User: The target is a DinB family protein from Mucilaginibacter. Where does my 68-residue minibinder sit on it?

Target: MNNAIDLIRQPRRFLLGMITELSLEQLNRIPAGFNNNIAWNLGHMVASQQNICYLRGGVDLKVDVAFWDLYKSGTRPEREFGADDMAIIQTLFTSTLDQLEADLTTELFDNYTPWTTRYGVAITNVHEAVQFLPFHDGLHLGVISSMKRLV

Starting binder: RPPFRLSEDDENSLLLEFQRLRRRAPGESGDFDALFARLRDYAARNGRSVEGLDDFRAPLREYHDRHF

Predicted complex (target, then binder):
Amino acid sequence: MNNAIDLIRQPRRFLLGMITELSLEQLNRIPAGFNNNIAWNLGHMVASQQNICYLRGGVDLKVDVAFWDLYKSGTRPEREFGADDMAIIQTLFTSTLDQLEADLTTELFDNYTPWTTRYGVAITNVHEAVQFLPFHDGLHLGVISSMKRLV
Amino acid sequence: RPPFRLSEDDENSLLLEFQRLRRRAPGESGDFDALFARLRDYAARNGRSVEGLDDFRAPLREYHDRHF
């Protein structure tokens, strides 16, 4: 079993279970002191996995660019997210991990471009990128858990 | 290694825009200097730091050379 993928997949399953208790209104609420909402943070976890593994690897994104534009770092909710938006995010939580797991068995990432994250962590290949993802997902799980207490 | 002036968020957006520019100008896909000049124009029109982009030039050239 690949521990790094499991460290991503299992917390994402936990998050999907947690948010089933929330209404669309709660998912869209921007709590006092925040600039975004739970729905945005969920989409952002998908968009960030695409940045870190695919974009930095010189590989085309595996999600629609329109999706990426909504949730990429540096954005905030530009509209209310409906049931269709949440269904897309829920599907992508699983499908992008399945795609990544499959792509990791190929040569797709052989020329991954080294870079250093804002946290000072150097990532020089896709396996190091995959090892970093649990940390990044954990940051947003923590943000979502805090927001949930306020919505 | 000198710090980048651009945020990581800016870098990601610029990488994607760089890929888009390369696709729209396939005859220039191997011409990093031409592609970078187009990216500088894009950044300036969109209020992004042009000085920060110049600091990103060498990493972006490595990205281009690895993948194109």
């Amino acid at each position: 079993m690949n521990n790094a993928i499991d460290l991503i997949r299992q917390p994402r399953r936990f998050l999907l279970g947690m948010i089933t208790e929330l209404s669309l209104e709660q998912l869209n609420r921007i709590p006092a002191g925040f600039n975004n909402n739970i729905a945005w943070n969920l989409g952002h976890m998908v968009a960030s996995q695409q940045n870190i593994c695919y974009l930095r690897g010189g590989v085309d994104l595996k999600v629609d660019v329109a999706f990426w534009d909504l949730y990429k770092s540096g954005t905030r909710p530009e509209r209310e997210f409906g049931a269709d938006d949440m269904a897309i995010i829920q599907t992508l939580f699983t499908s992008t991990l399945d795609q990544l797991e499959a792509d990791l068995t190929t040569e797709l990432f052989d020329n991954y471009t080294p870079w250093t994250t804002r946290y000072g962590v150097a990532i020089t290949n896709v396996h190091e990128a995959v090892q970093f993802l649990p940390f990044h997902d954990g940051l947003h799980l923590g943000v979502i858990s805090s927001m949930k207490r306020l919505v | 290694r000198p710090p980048f002036r651009l945020s990581e968020d800016d870098e990601n957006s610029l990488l994607l825009e760089f890929q888009r520019l390369r696709r729209r100008a396939p005859g220039e896909s191997g011409d990093f200097d031409a592609l970078f000049a187009r990216l500088r124009d894009y950044a300036a029109r969109n209020g992004r730091s042009v000085e920060g982009l110049d600091d990103f030039r060498a990493p972006l050239r490595e990205y281009h050379d690895r993948h194109f």

Advisor: The site combines a hydrophobic patch, target Leu55, Leu61 and Trp68, with polar surroundings that include Arg56, Asp60, Ser73 and Arg118. Binder helix 1 covers these, while helix 3 lies against target Gly58 and the loop from Asn111 to Pro114. None of these binders has been made or assayed; all structures and outcomes are predictions.

User: Hypothetically, would alanine in place of Gln19 and isoleucine in place of Tyr63 make binding worse or better?

Advisor: Worse, by prediction, so the starting binder remains the parent sequence. Binder Tyr63, on helix 3, hydrogen-bonds to the target's Leu55 backbone and rests against Arg56, Gly58 and Thr113, while Gln19 only grazes the target. Isoleucine lacks the hydroxyl, which may matter, but the variant cannot be placed reliably.

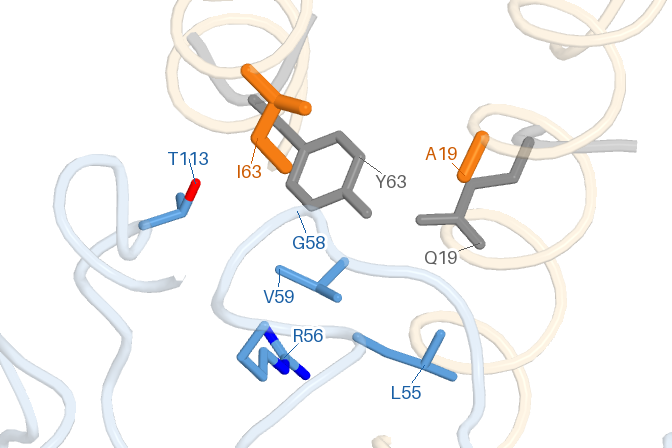
Isoleucine in place of Tyr63 and alanine in place of Gln19 near target Leu55, Gly58 and Thr113, with old side chains gray, new ones orange and target residues blue. In every panel, a dashed line is a polar contact in that particular model; the text follows the consensus of the predictions, so the two can differ.

User: Is my colleague right that glutamate in place of Asp9, with glutamine in place of Arg66, weakens binding?

Advisor: Yes, the predictions agree. Binder Asp9 hydrogen-bonds to target Ser73 and Gly74 and pairs with Arg118; binder Arg66 holds the target loop at Tyr112 to Pro114. The variant's position is uncertain, and either mutation could be responsible.

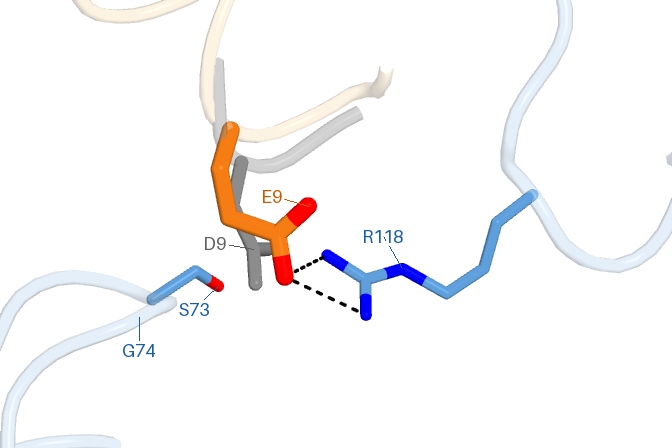
Glutamate in place of Asp9, by target Ser73, Gly74 and Arg118.

User: Should tyrosine in place of Ser13 go into affinity maturation?

Advisor: No; it is predicted to undermine binding. Ser13, on binder helix 1, brushes target Trp68 and Lys72. A large ring might crowd that edge, though there is no dependable structure to confirm it.

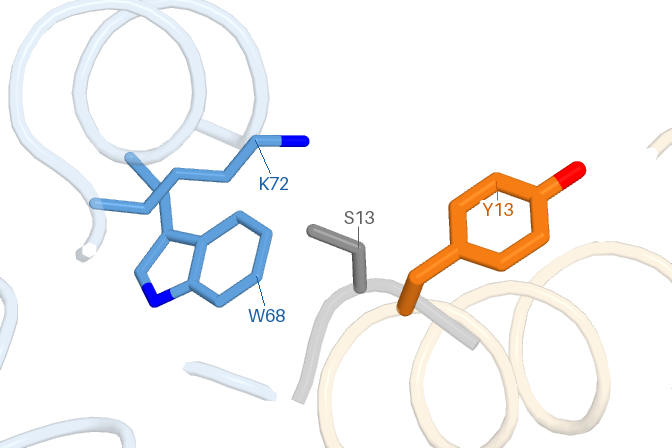
Tyrosine in place of Ser13, by target Trp68 and Lys72.

User: With phenylalanine in place of Leu16, would the complex be more or less stable?

Advisor: More stable, as modelled, and this becomes the parent sequence. The ring keeps leucine's contacts with target Leu55, Leu61 and Trp68 and also reaches Val65, probably filling the hydrophobic patch better. Binder Asn12 gains a hydrogen bond to target Ser73.

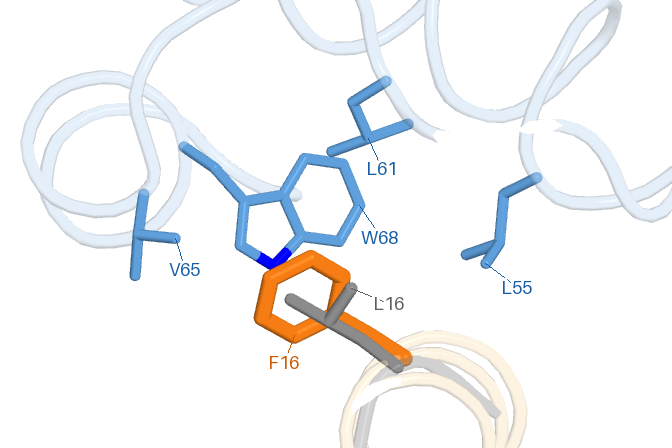
Phenylalanine in place of Leu16, among target Leu55, Leu61, Val65 and Trp68.

User: Would leucine in place of Phe16, plus tyrosine in place of Arg23, make binding worse or better?

Advisor: Predicted binding is worse. This removes both the ring that reaches target Val65 and the charge that pairs with target Asp60. No clear placement emerges. Leucine is already the less favored residue here, so tyrosine's share is unknown.

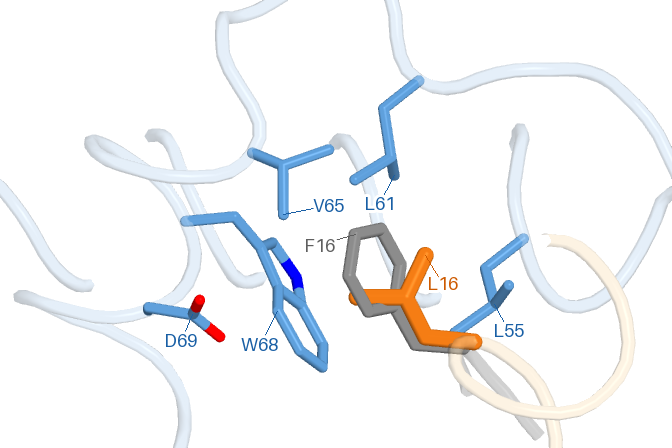
Leucine in place of Phe16, among target Leu55, Leu61, Val65 and Trp68.

User: My colleague thinks glutamate in place of Asn12 gives poorer binding than the parent sequence. Do you?

Advisor: Yes, that is the computed result. Binder Asn12 hydrogen-bonds to target Asn51, Arg56 and Ser73. Glutamate adds packing against target Trp68 and Ser73 but drops the Arg56 bond, and binder Asp9 loses its bond to Ser73. In this sequence, the exchange apparently does not pay.

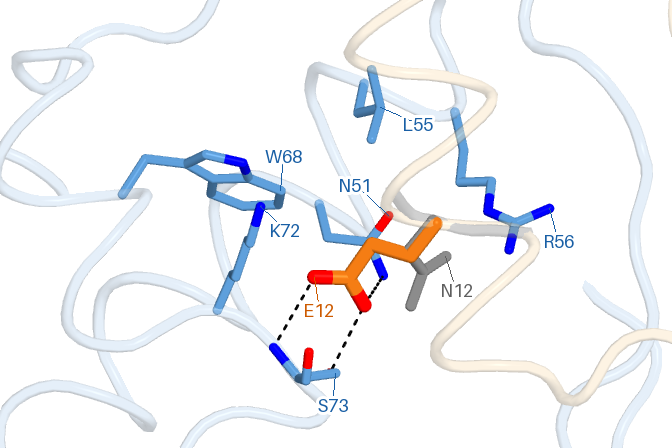
Glutamate in place of Asn12, near target Asn51, Arg56, Trp68 and Ser73.

User: Do aspartate in place of Glu8 and glutamate in place of His67 belong in affinity maturation?

Advisor: No; predicted binding falls sharply. Binder Glu8 lies against target Trp115 and forms a salt bridge with Arg118, while binder His67 hydrogen-bonds to target Gly57, Asn111 and Thr113. Shortening one and making the other acidic could disturb both helices' contacts, but the variant's arrangement is unresolved.

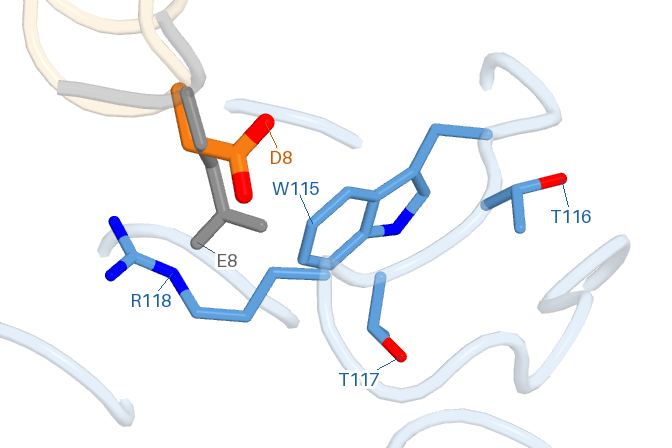
Aspartate in place of Glu8, beside target Trp115 and Arg118.

User: Would glutamine in place of Gln11's neighbor-facing predecessor, Glu11, leave the complex more or less stable?

Advisor: More stable, by prediction, so it joins the parent sequence. On binder helix 1, a salt bridge to target Arg56 becomes a neutral hydrogen bond. Perhaps the amide costs less to strip of water, or eases repulsion among the binder's nearby acids.

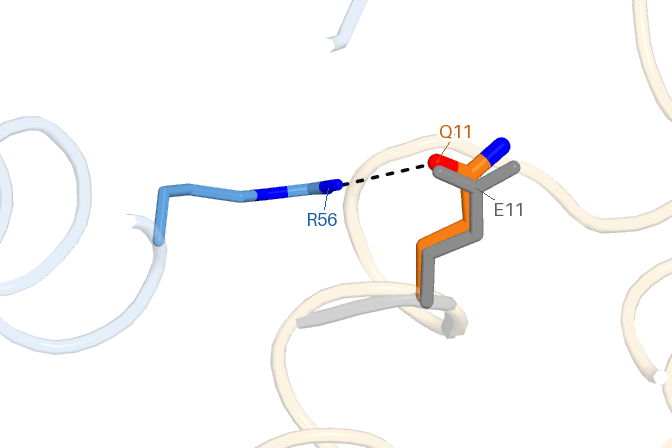
Glutamine in place of Glu11, beside target Arg56.

User: Would binding be worse or better with leucine in place of Glu8 and valine in place of Arg23?

Advisor: Far worse, as computed. Leucine rests against target Trp115, Thr117 and Arg118 but cannot form the Arg118 salt bridge, and valine gives up the one to target Asp60. Binder Asn12 also loses its bonds to target Asn51 and Ser73. The missing charge pairs are a plausible cause, though their effects cannot be separated.

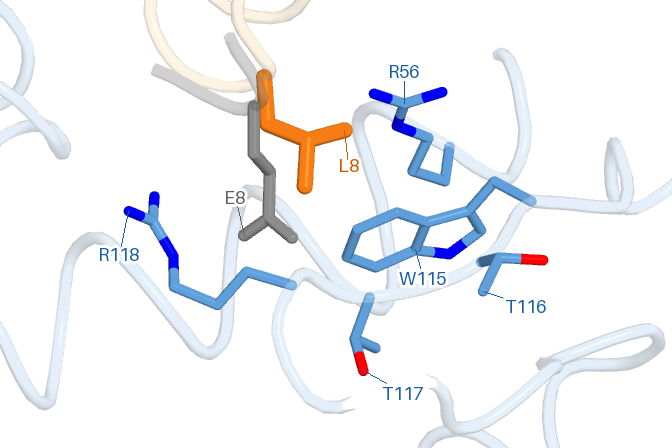
Leucine in place of Glu8, beside target Trp115, Thr117 and Arg118.

User: Is it true, as my colleague believes, that threonine in place of Phe56 with glutamate in place of Tyr63 weakens binding?

Advisor: Yes, and the predicted loss is large. On binder helix 3, Phe56 only skims target Arg56, whereas Tyr63 supplies packing and a bond to the target backbone. A charge may suit that spot poorly, and Phe56 may support the binder's fold; the modelled complex is too uncertain to tell.

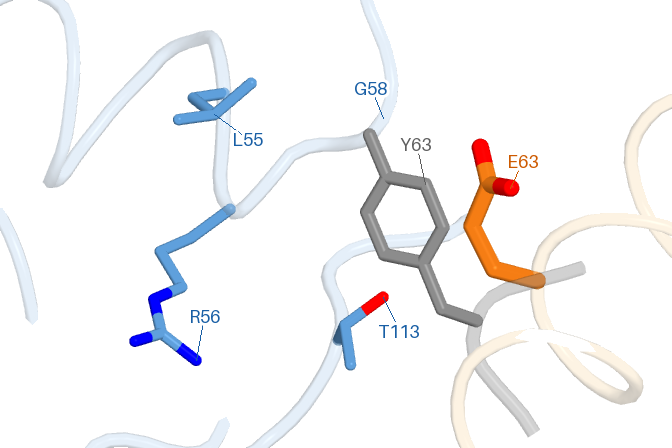
Glutamate in place of Tyr63, near target Leu55, Arg56, Gly58 and Thr113.

User: Now that the binder carries Gln11, should glutamate in place of Asn12 go into maturation?

Advisor: No; it again lowers predicted binding. As before, it gains packing against target Trp68 and Ser73, while the bond to target Arg56 and binder Asp9's bond to Ser73 disappear.

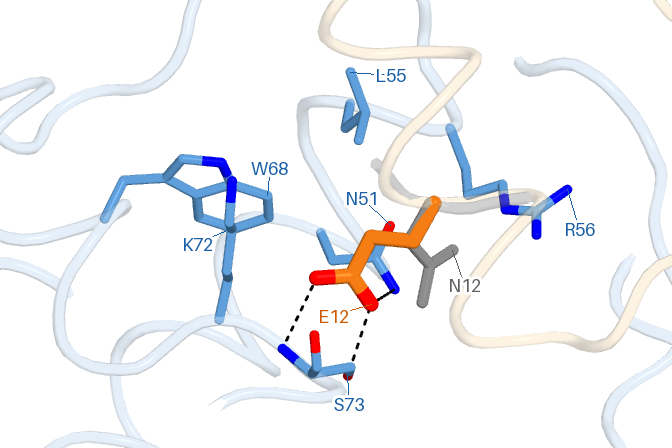
Glutamate in place of Asn12, near target Asn51, Arg56, Trp68 and Ser73.

User: With glutamine in place of Glu8 and histidine in place of Phe16, is the complex more or less stable?

Advisor: Much less stable, by prediction, with no trustworthy placement. Glutamine removes the charge facing target Arg118, and histidine brings a polar ring to the hydrophobic patch. Either could hurt.

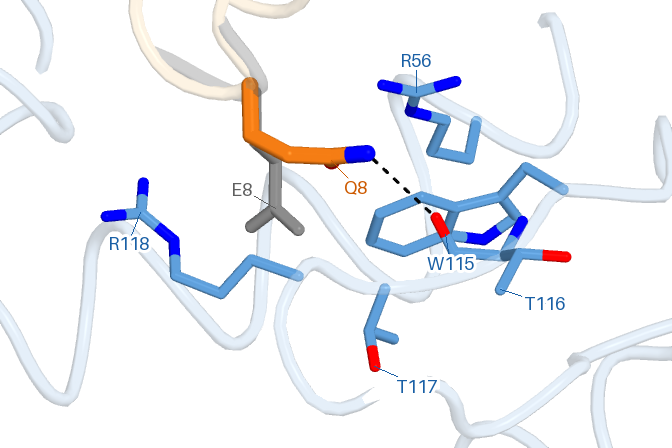
Glutamine in place of Glu8, beside target Trp115 and Arg118.

User: Hypothetically, is arginine in place of Ser13 worse or better for binding?

Advisor: Worse, as modelled. Serine hardly meets the target; arginine reaches the backbone of target Ser73 and Gly74 but puts its positive charge beside Lys72. Binder Asn12 also loses its bond to target Ser73. Together with the tyrosine trial, this suggests that large side chains fit poorly here.

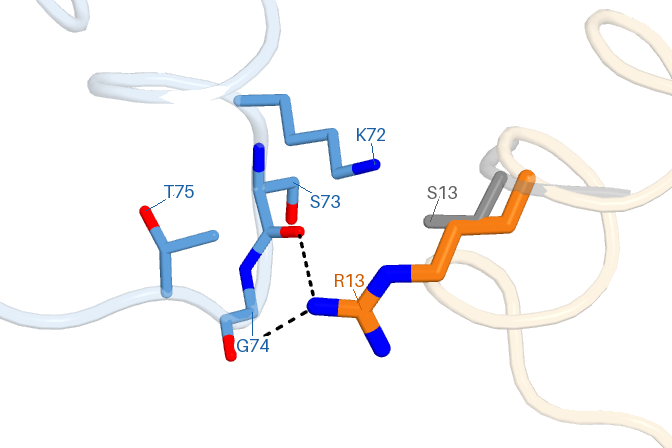
Arginine in place of Ser13, by target Lys72, Ser73 and Gly74.

User: My colleague expects weaker binding with tryptophan in place of Phe16 and lysine in place of Arg23. What is your opinion?

Advisor: Predicted binding is comparable, and the parent sequence stays. Tryptophan covers the same hydrophobic target residues as phenylalanine, and lysine keeps the salt bridge to target Asp60, so both appear to preserve the relevant chemistry.

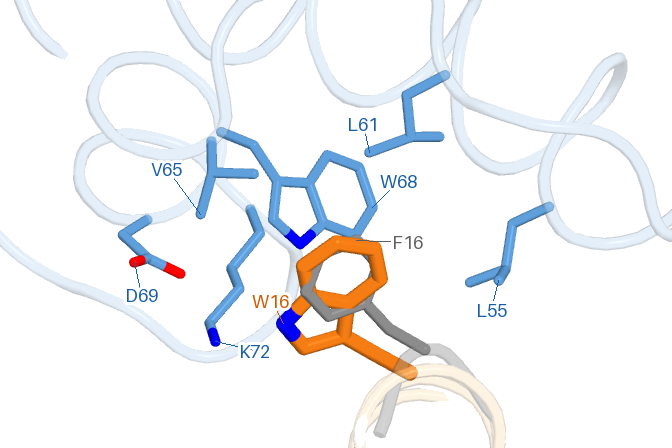
Tryptophan in place of Phe16, among target Leu55, Leu61, Val65 and Trp68.

User: Should glutamine in place of Arg20 and threonine in place of Pro26 go into maturation?

Advisor: Yes; together they boost predicted binding, and both enter the parent sequence. Binder Arg20, paired with target Asp69 at the start, by now only grazes Val65. Neither glutamine there nor either residue at binder loop position 26 makes a lasting contact, so the interface does not explain the gain.

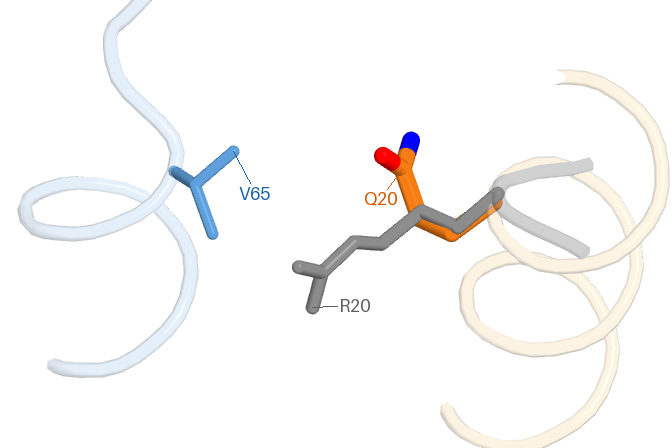
Glutamine in place of Arg20, near target Val65.

User: Would glutamate in place of Asp33 make the complex more or less stable?

Advisor: Far less stable, in the prediction. Neither residue, on binder helix 2, holds the target, yet the binder shifts. Despite some new contacts, its Glu8 loses packing against target Arg118, and its Asp9 against Ser73 and Gly74. Why this mutation moves it is unclear.

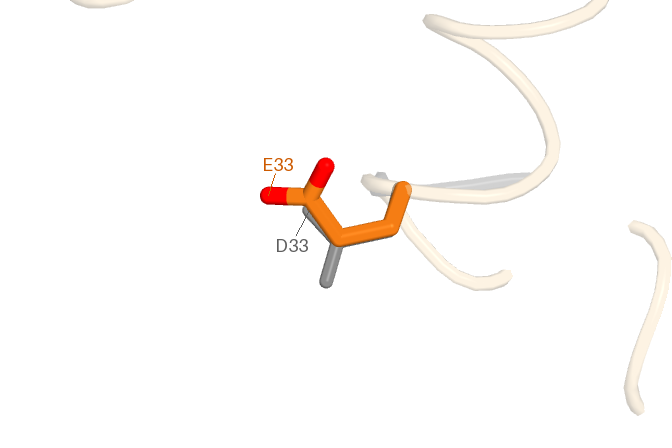
Glutamate in place of Asp33, with the old binder overlaid on the new pose and no target residue close enough to draw.

User: Would phenylalanine in place of Tyr63 and tyrosine in place of His67 make binding worse or better?

Advisor: Far worse, as computed. Without the hydroxyl, binder position 63 loses its bond to the target's Leu55 backbone, and its Thr113 contact goes too. Binder Tyr67 bonds to the backbone of target Gly57, Asn111 and Tyr112 but lacks histidine's bond to Thr113. Aromatic rings alone seem insufficient for this pair.

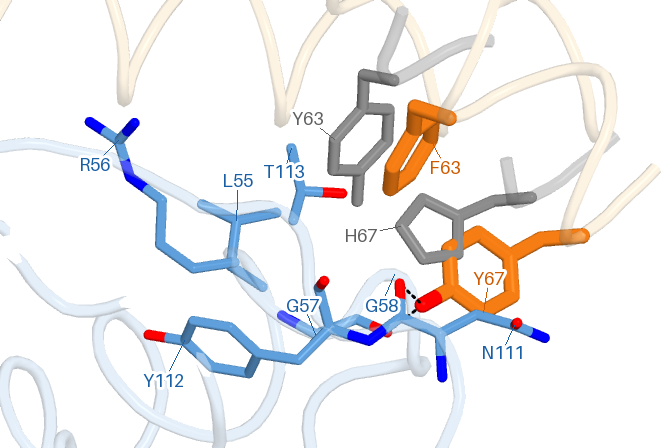
Phenylalanine in place of Tyr63 and tyrosine in place of His67, near target Leu55, Gly58, Asn111 and Thr113.

User: Does alanine in place of Gly30 weaken binding, as my colleague suspects?

Advisor: No, predicted binding is comparable, and the parent sequence keeps glycine. This binder loop position makes no persistent target contact with either residue.

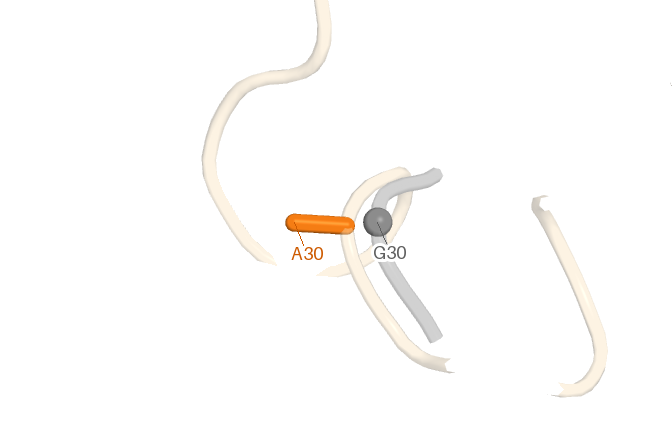
Alanine in place of Gly30, with no target residue close enough to draw.

User: Should glutamate in place of Asn12 and tyrosine in place of His64 go into maturation?

Advisor: Yes; the pair is predicted to strengthen binding and joins the parent sequence. Glutamate makes the same exchange as before, and binder Glu8 gains packing against target Thr117. Position 64, on binder helix 3, holds no target residue before or after. Since glutamate alone fares worse in earlier trials, context seems to matter, but Tyr64 is never tried alone and the binder now also carries Gln20 and Thr26. The contacts do not settle the cause.

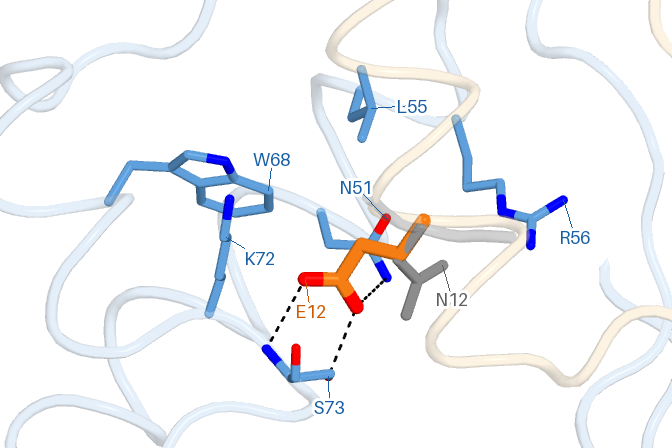
Glutamate in place of Asn12, near target Asn51, Arg56, Trp68 and Ser73.

User: Which design is best overall, and what does this target want?

Advisor: That latest design, which is predicted to bind far better than the start, with a confidently modelled interface. It carries Gln11, Glu12, Phe16, Gln20, Thr26 and Tyr64.

Final binder: RPPFRLSEDDQESLLFEFQQLRRRATGESGDFDALFARLRDYAARNGRSVEGLDDFRAPLREYYDRHF

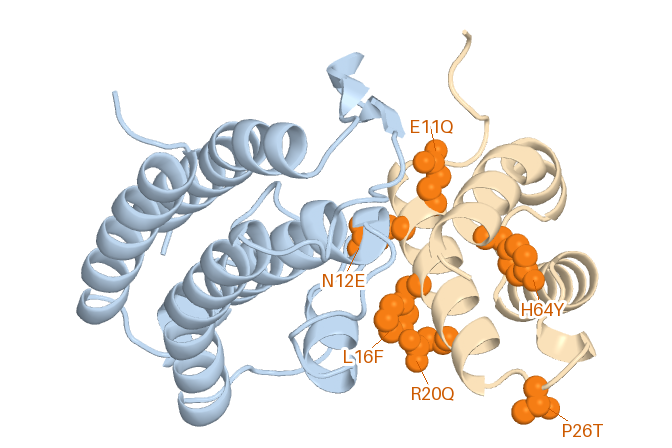
The whole final complex, with the target pale blue, the binder pale orange and side chains that differ from the start as orange spheres.

On binder helix 1, the predictions favor a hydrophobic aromatic at position 16, beside Leu15, covering target Leu55, Leu61, Val65 and Trp68. Phenylalanine suits it, and tryptophan appears tolerated. Around that core, they favor binder Glu8 and Asp9 facing target Arg118, neutral Gln11 facing Arg56, and a positive residue at 23 facing Asp60. Binder position 12 hydrogen-bonds to target Asn51 and Ser73, with glutamate favored only in the final combination. On helix 3, they favor keeping Tyr63, Arg66 and His67, which bond to the target backbone.

They argue against bulky residues at binder position 13 and glutamate at 33. Replacing Glu8, Tyr63 or His67, removing the charge at 23, or putting a polar ring at 16 also looks unfavorable, although that evidence comes only from paired mutations.